Researcher: The target is the ribonuclease VapC from Actinomycetes: MIYLDSCALVKLIVREKETDALVAFLEARPEQRHVTSELAITEVARVIRRGRCGPQGQALLDEPTFTRLLQAAEKRLDATDQLAVDTTVLKAAGALEEFNIRSLDAIHLASALVLGPSLTSFVTYDDRLRQHAENRGLQATSPS

The starting nanobody, numbered sequentially along its chain, is: EVQLVESGGGLVQAGGSLRLSCVASGILDIVNYMAWYRQPPGNERDWVATISDSGTKYADSVKGRFTVSRDNAKNTLYLQMNSLEPEDTATYYCWDITFNIWGQGTLVTVSS

Here is the predicted structure of the unmutated complex.
């Protein structure tokens, strides 16, 4: 399985400089299922909504483009297996020893650790989360 | 929902040509990477070709004989296969890499 955090999923919805490298990484692993947290439902949608308007509230996306991005996000998430954010995951995330890990990152890391040996890759573009994942023995990567 | 449907497979003599189609429904063209794979009888799936906004790539075994193309107006991916060899006998699949969605496949049989 390949764990994709929310920033990796966004690169499959909105073309960014890392998108081609991320897709090449996925293309090399055609039989690996894509997995994420249910948290990604909120996080991906929030990124798209923040990207609609500029800092002064000006519209950066027209309504049809914004609607297509939200629909694309829904379809990406439907094609990705989603681990529930249940009490087991929440308690595991809260118990992580890394004192400087943010709560949402802790939920992603705990979710990935729960998947166990079947997880072959942990994909993130957050340098701190990648380092925490590597310290826990995950195969963390940021294809770029 | 996103669905992929392949067609155009069949029986052809060596040296012949076929054109495969993959019709995509519900695909959004914001980030769109498509590939052709093939599975020979009793073997693993092999990569054939990839198409994206940045271009096309081909497996060495099909370069110069196969051409991948896309008609965005019809949401259709094509694989033109020329100079077919018996080793090209396989079930051919289209794959949307970013949605991680596969078609059902279409069988190509190349007889000598």

Modeller: All structures and binding outcomes here are computer predictions, not measurements.

Researcher: If we make V31->W and N100->L in the binder, does binding suffer?

Modeller: Yes, predicted binding suffers badly. V31 in CDR1 nestles against the target's L12, I13, V14 and R15, while N100 in CDR3 rests on its H34. The mutant has no reliable placement, so its contacts are unknown. Tryptophan may be too bulky for valine's spot, but either mutation could be responsible.

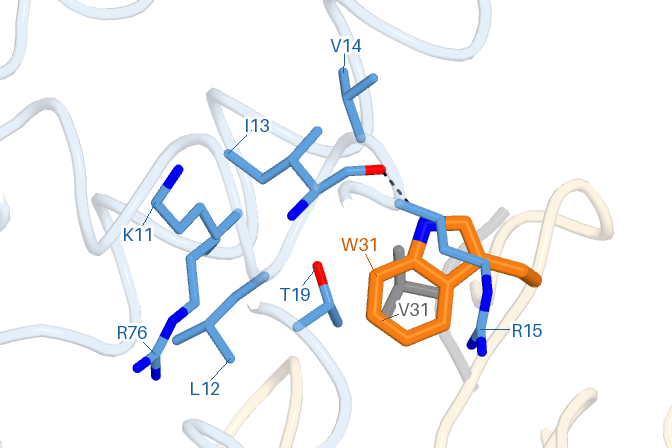
V31->W is shown near the target's L12, I13 and R15, with the old side chain gray, the new one orange and target residues blue. These views use one predicted model apiece and draw its polar contacts as dashes; the description keeps to bonds found in a majority of the models.

Researcher: With Y33->S and D96->E, does binding get stronger?

Modeller: No, it is predicted to weaken sharply, with no clear binding arrangement. Y33 in CDR1 hydrogen-bonds to the target's R15 and D20 and lies against V23, a span serine is too short to cover. D96 in CDR3 has no stable partner on the target, so I suspect the lost ring, though D96 could help shape its loop.

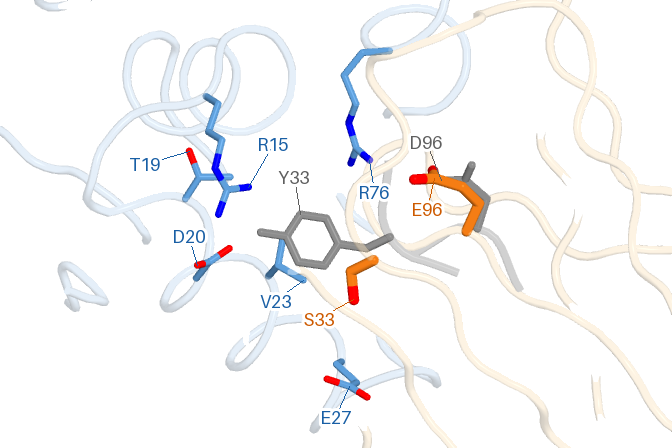
Y33->S and D96->E are shown with the target's R15, D20 and V23.

Researcher: Is the nanobody a worse binder after G26->N, I97->K and F99->V?

Modeller: Yes, far worse in the prediction, and its position becomes uncertain. The backbone of G26 in CDR1 hydrogen-bonds to the target's K75. In CDR3, I97 touches the target's V23, L26 and E27, and F99 leans on K75 and R76. Lysine brings charge to a largely greasy patch and valine covers less than phenylalanine, so both plausibly hurt.

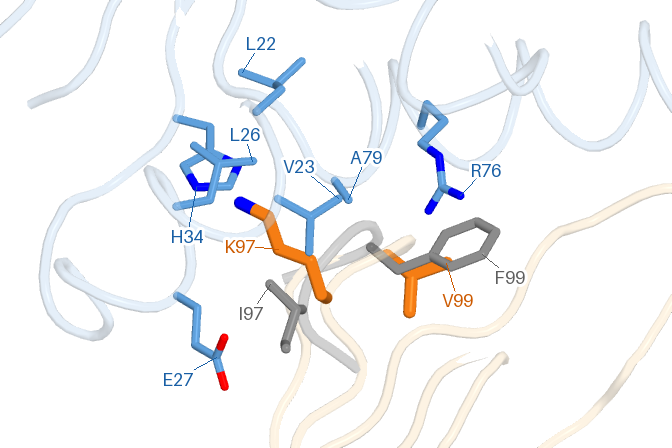
I97->K and F99->V are overlaid on the earlier pose, near the target's V23, L26 and R76.

Researcher: What is your estimate for L28->W, T50->N and F99->D?

Modeller: They greatly weaken predicted binding, leaving no dependable pose. L28 in CDR1 lies along the target's R68, Q71 and A72, and T50 in CDR2 hydrogen-bonds to its E27. Aspartate at 99 might seem suited to the target's K75 and R76, but those side chains also have long carbon stems that a ring can cover. Losing that is one possible cause.

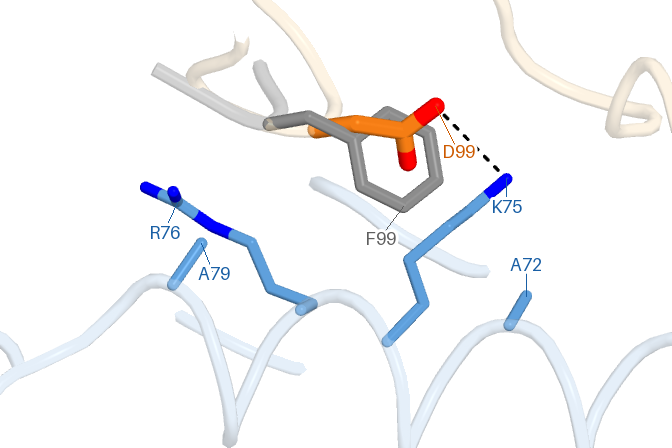
F99->D is shown beside the target's A72, K75 and R76.

Researcher: Would G26->K, L28->I and I97->L cost us binding?

Modeller: Yes, a great deal by this estimate, and the complex is poorly defined. Lysine at 26 would put a positive charge near the target's K75 and remove glycine's backbone freedom. The other swaps keep the size but move a branch, which could spoil the fit of 28 against the target's A72 or 97 against its V23.

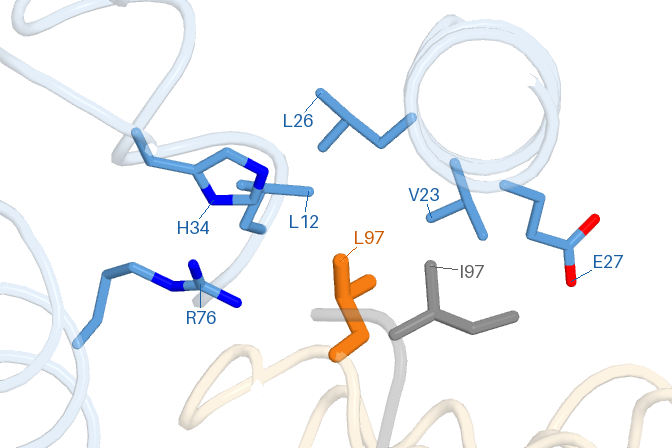
I97->L is shown among the target's V23, L26 and E27.

Researcher: Does carrying I30->V and I97->A strengthen binding?

Modeller: No, predicted binding stays about the same. In CDR1, position 30 keeps the target's L69 and trades R68 for I13. A97 keeps V23 but no longer reaches L26 or E27. Nearby, the binder's Y33 switches a hydrogen bond from R15 to E27, while V31 gives up its packing with V14 and R15, touches T19 and gains a backbone hydrogen bond to R15. The gains and losses seem to cancel, and the starting sequence remains the working design.

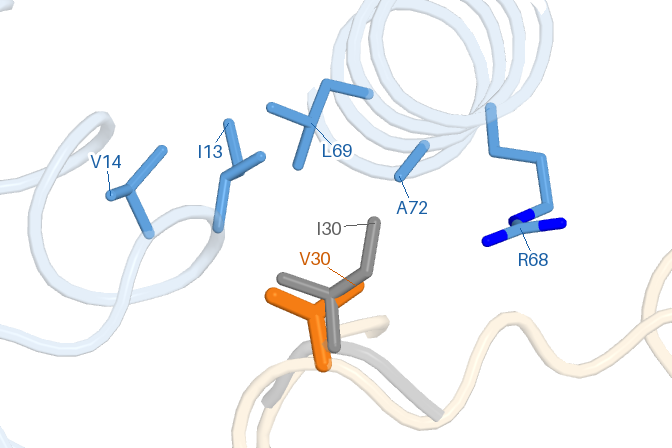
I30->V is shown with the target's I13, R68 and L69.

Researcher: Does it bind worse with I30->S, Y33->I and D96->N?

Modeller: Yes, the model rates it much worse and cannot settle on a placement. Serine removes most of the greasy surface that I30 offers the target's R68 and L69. Isoleucine at 33 has neither tyrosine's ring nor its hydroxyl for R15 and D20. Either could explain the drop, and the role of D96->N is unclear.

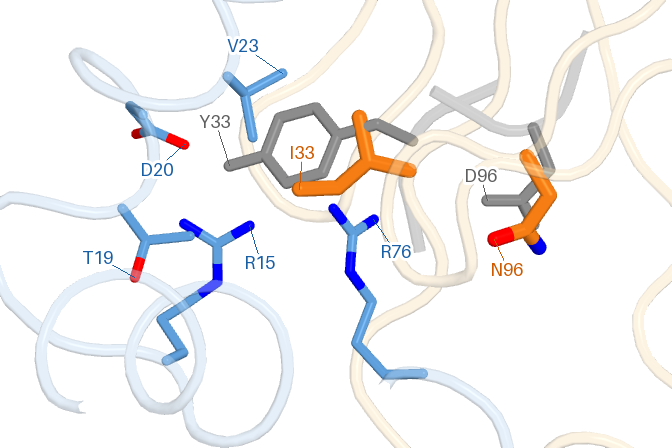
Y33->I and D96->N are shown near the target's R15, D20 and V23.

Researcher: Do Y33->W and T98->V strengthen, weaken or preserve binding?

Modeller: They strengthen it, by this estimate. W33 gives up tyrosine's hydrogen bonds but spreads along a target helix, over D20, V23, A24 and E27. In CDR3, V98 loses threonine's side-chain hydrogen bond to the target's R76, yet keeps the backbone one and the contacts with L12 and V23. The binder's V31 slips off V14 and R15. Broader nonpolar coverage may outweigh the lost bonds, though I cannot divide the credit. This mutant becomes the working design.

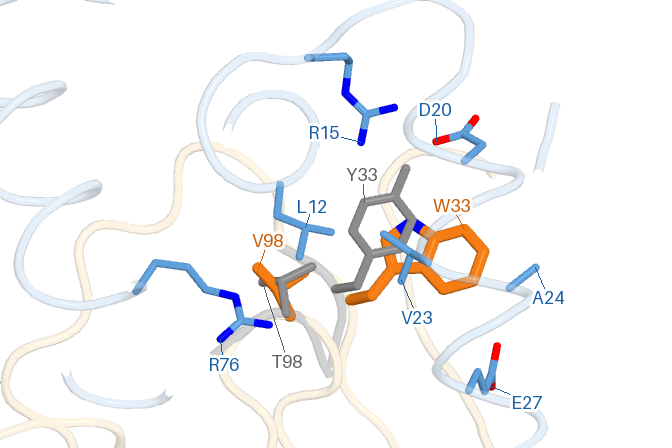
Y33->W and T98->V are shown with the target's L12, D20, V23, A24, E27 and R76.

Researcher: If we add V31->I and N100->T, does binding suffer?

Modeller: Yes, heavily in the prediction, with no trustworthy pose. V31 now sits against the target's L12 and T19, where even an extra carbon might crowd it. Threonine keeps position 100 polar, but is shorter and branched, and may meet the target's H34 poorly.

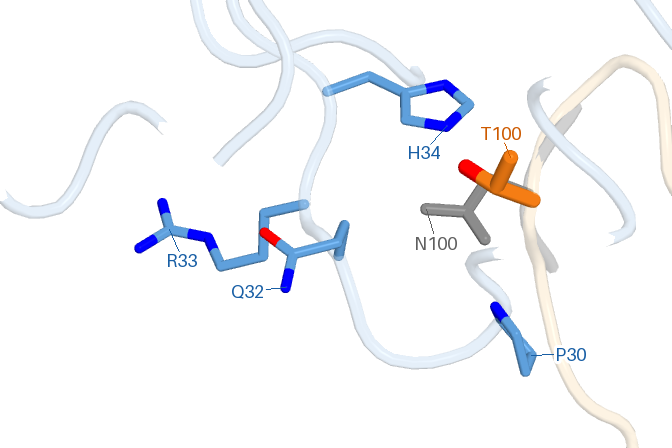
N100->T is overlaid on the earlier pose, near the target's Q32, R33 and H34.

Researcher: Would V31->L, I97->L and N100->S give a stronger binder?

Modeller: No, a much weaker one is expected, and its orientation is unresolved. Leucines reshape the surfaces facing the target's L12 and V23, and serine may fall short of its H34. Similar chemistry evidently doesn't guarantee a similar fit. Since 31 and 100 again change together, their effects remain tangled.

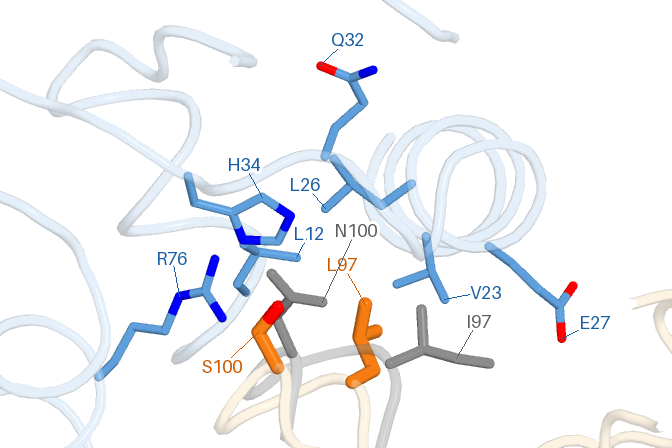
I97->L and N100->S are shown with the target's V23, L26 and H34.

Researcher: Is it worse than the working design after G26->Q, I30->T and V31->A?

Modeller: Yes, predicted binding is far worse, and no convincing complex forms. G26 now only grazes the target's K75, so any harm there may come through loop shape. Threonine puts a hydroxyl where I30 meets the target's L69, and alanine offers its L12 less surface. CDR1 probably loses some of its hydrophobic hold.

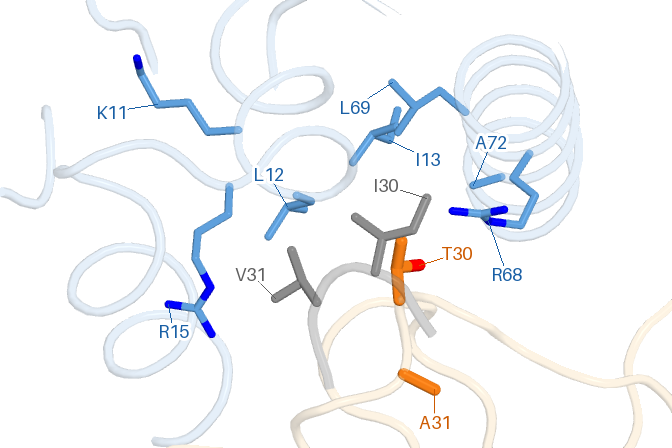
I30->T and V31->A are shown near the target's L12, I13 and L69.

Researcher: How would you judge T50->K with W95->Y?

Modeller: They weaken binding greatly, by this estimate, and leave the placement in doubt. Lysine could in principle pair with the target's E27, but short T50 already hydrogen-bonds to it, so a long side chain may overshoot. W95 in CDR3 covers the target's E27 and P30, and tyrosine's smaller ring may do that less well.

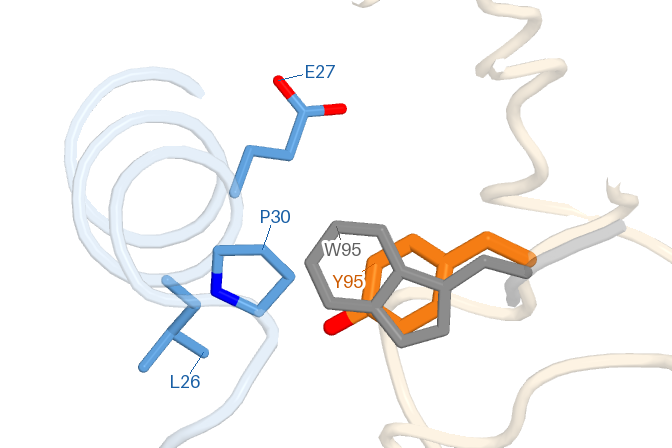
W95->Y is shown beside the target's L26, E27 and P30.

Researcher: Would V31->Y, W33->R and N100->I hurt binding?

Modeller: Yes, severely, says the model, which finds no consistent pose. Arginine might pair with the target's D20 or E27, but it replaces the broad ring lying over V23 and A24. Tyrosine may overfill the space by the target's L12, and isoleucine removes the amide next to its H34. Any of these could contribute.

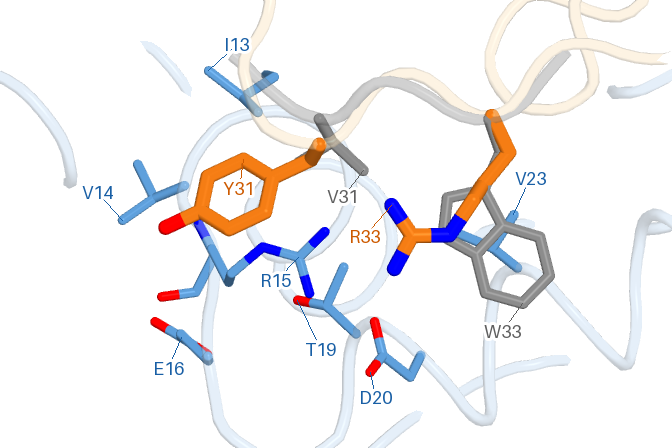
W33->R and V31->Y are overlaid on the earlier pose, near the target's R15, T19, D20 and V23.

Researcher: With N32->D, I97->A and V98->G, does binding get stronger?

Modeller: Yes, it is predicted to get stronger. In CDR1, N32 has no lasting target contact, while D32 brushes the target's R15, whose charge it complements. A97 keeps only V23, and G98 just skims L12 and R76, without the backbone hydrogen bond. The binder's W95 also leaves P30, and F99 leaves R76.

In exchange, the binder's V31 gains a backbone hydrogen bond to R15, and in the framework Y37 hydrogen-bonds to the backbone of E27 while W47 settles against that residue. A slimmer CDR3 may let the rest seat better, although I97->A brought no net gain alongside I30->V. All three mutations join the working design.

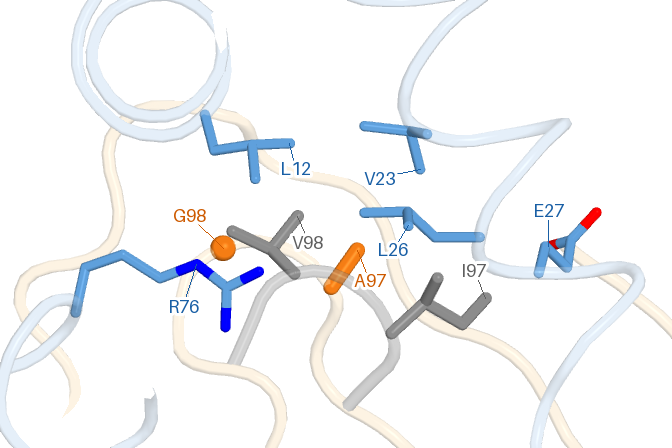
I97->A and V98->G are shown with the target's L12, V23, L26, E27 and R76.

Researcher: Does it become a worse binder with S54->D, G98->L and N100->K?

Modeller: Yes, much worse in the prediction, with no credible docking position. S54 in CDR2 hydrogen-bonds to the target's D20, which aspartate would likely repel. N100 now hydrogen-bonds to the target's H34 and touches R76, an unwelcoming neighbour for lysine. Leucine at 98 may no longer fit this arrangement, even though valine suited the earlier one.

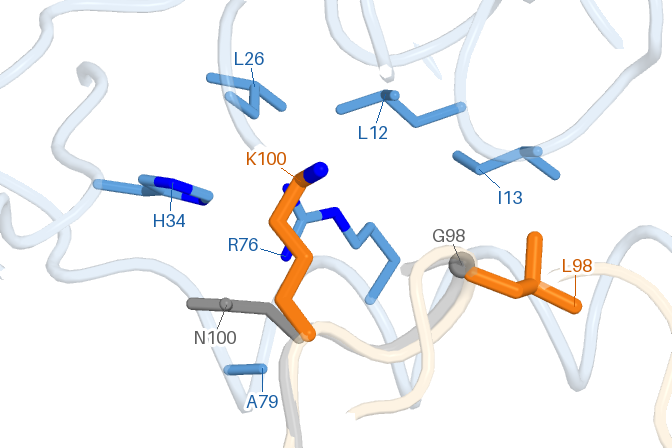
N100->K and G98->L are overlaid on the earlier pose, near the target's L12, H34 and R76.

Researcher: What do you expect from I30->D, W33->I and G98->A?

Modeller: A large loss of predicted binding, with the pose undetermined. Aspartate could attract the target's R68, but it puts a charge against greasy L69. Isoleucine cannot match W33's coverage of the target helix or its hydrogen bond to E27. With those alongside, G98->A cannot be judged separately.

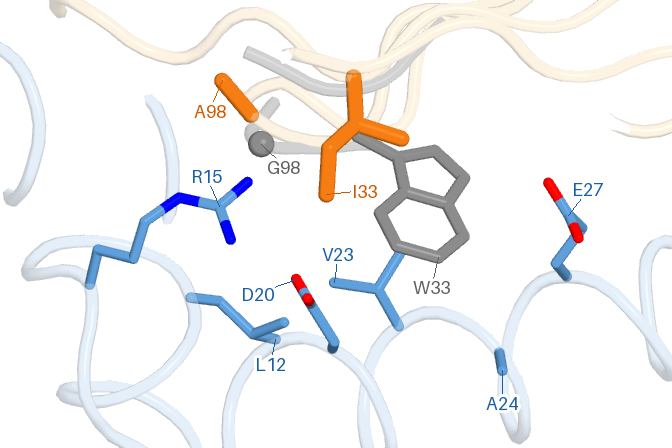
W33->I and G98->A are overlaid on the earlier pose, near the target's L12, D20, V23 and E27.

Researcher: Which design comes out best overall?

Modeller: The one carrying N32->D, Y33->W, I97->A and T98->G. Its modelled interface is confident, and it is predicted to bind far better than the start. Its sequence is: EVQLVESGGGLVQAGGSLRLSCVASGILDIVDWMAWYRQPPGNERDWVATISDSGTKYADSVKGRFTVSRDNAKNTLYLQMNSLEPEDTATYYCWDAGFNIWGQGTLVTVSS

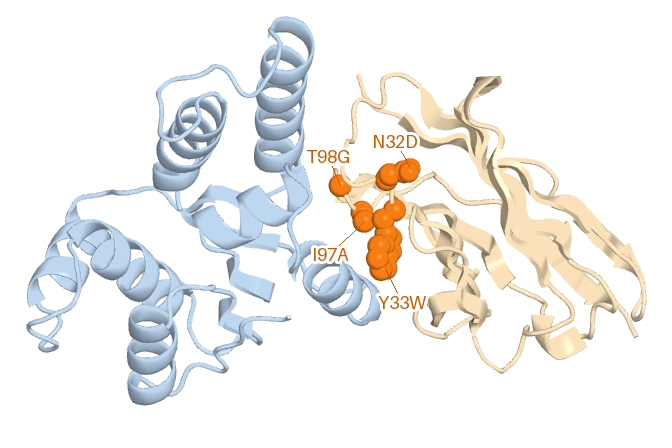
The whole final complex is shown with the target pale blue, the binder pale orange and the side chains that differ from the start as orange spheres.

Researcher: So what does this target want from a binder?

Modeller: The predictions favor a broad aromatic ring at binder position 33, lying along the target's helix from D20 to E27. The target's E27 is a hub: it takes hydrogen bonds from the binder's W33, Y37 and T50, a salt bridge from K57, and packing from W47 and W95.

Around that, they favor isoleucine or valine at 30 for the target's L69, valine at 31 for L12 and T19, and serine at 54 for D20. In CDR3 they favor small residues at 97 and 98, phenylalanine at 99 for A72 and K75, and asparagine at 100 for H34. The framework's W102 covers the target's P30.

They discourage losing the ring at 33 or 99, making 30 polar, replacing G26, V31 or N100, and adding a charge just because an opposite one lies nearby. Every mutant combines several mutations, so these preferences are inferred from combinations.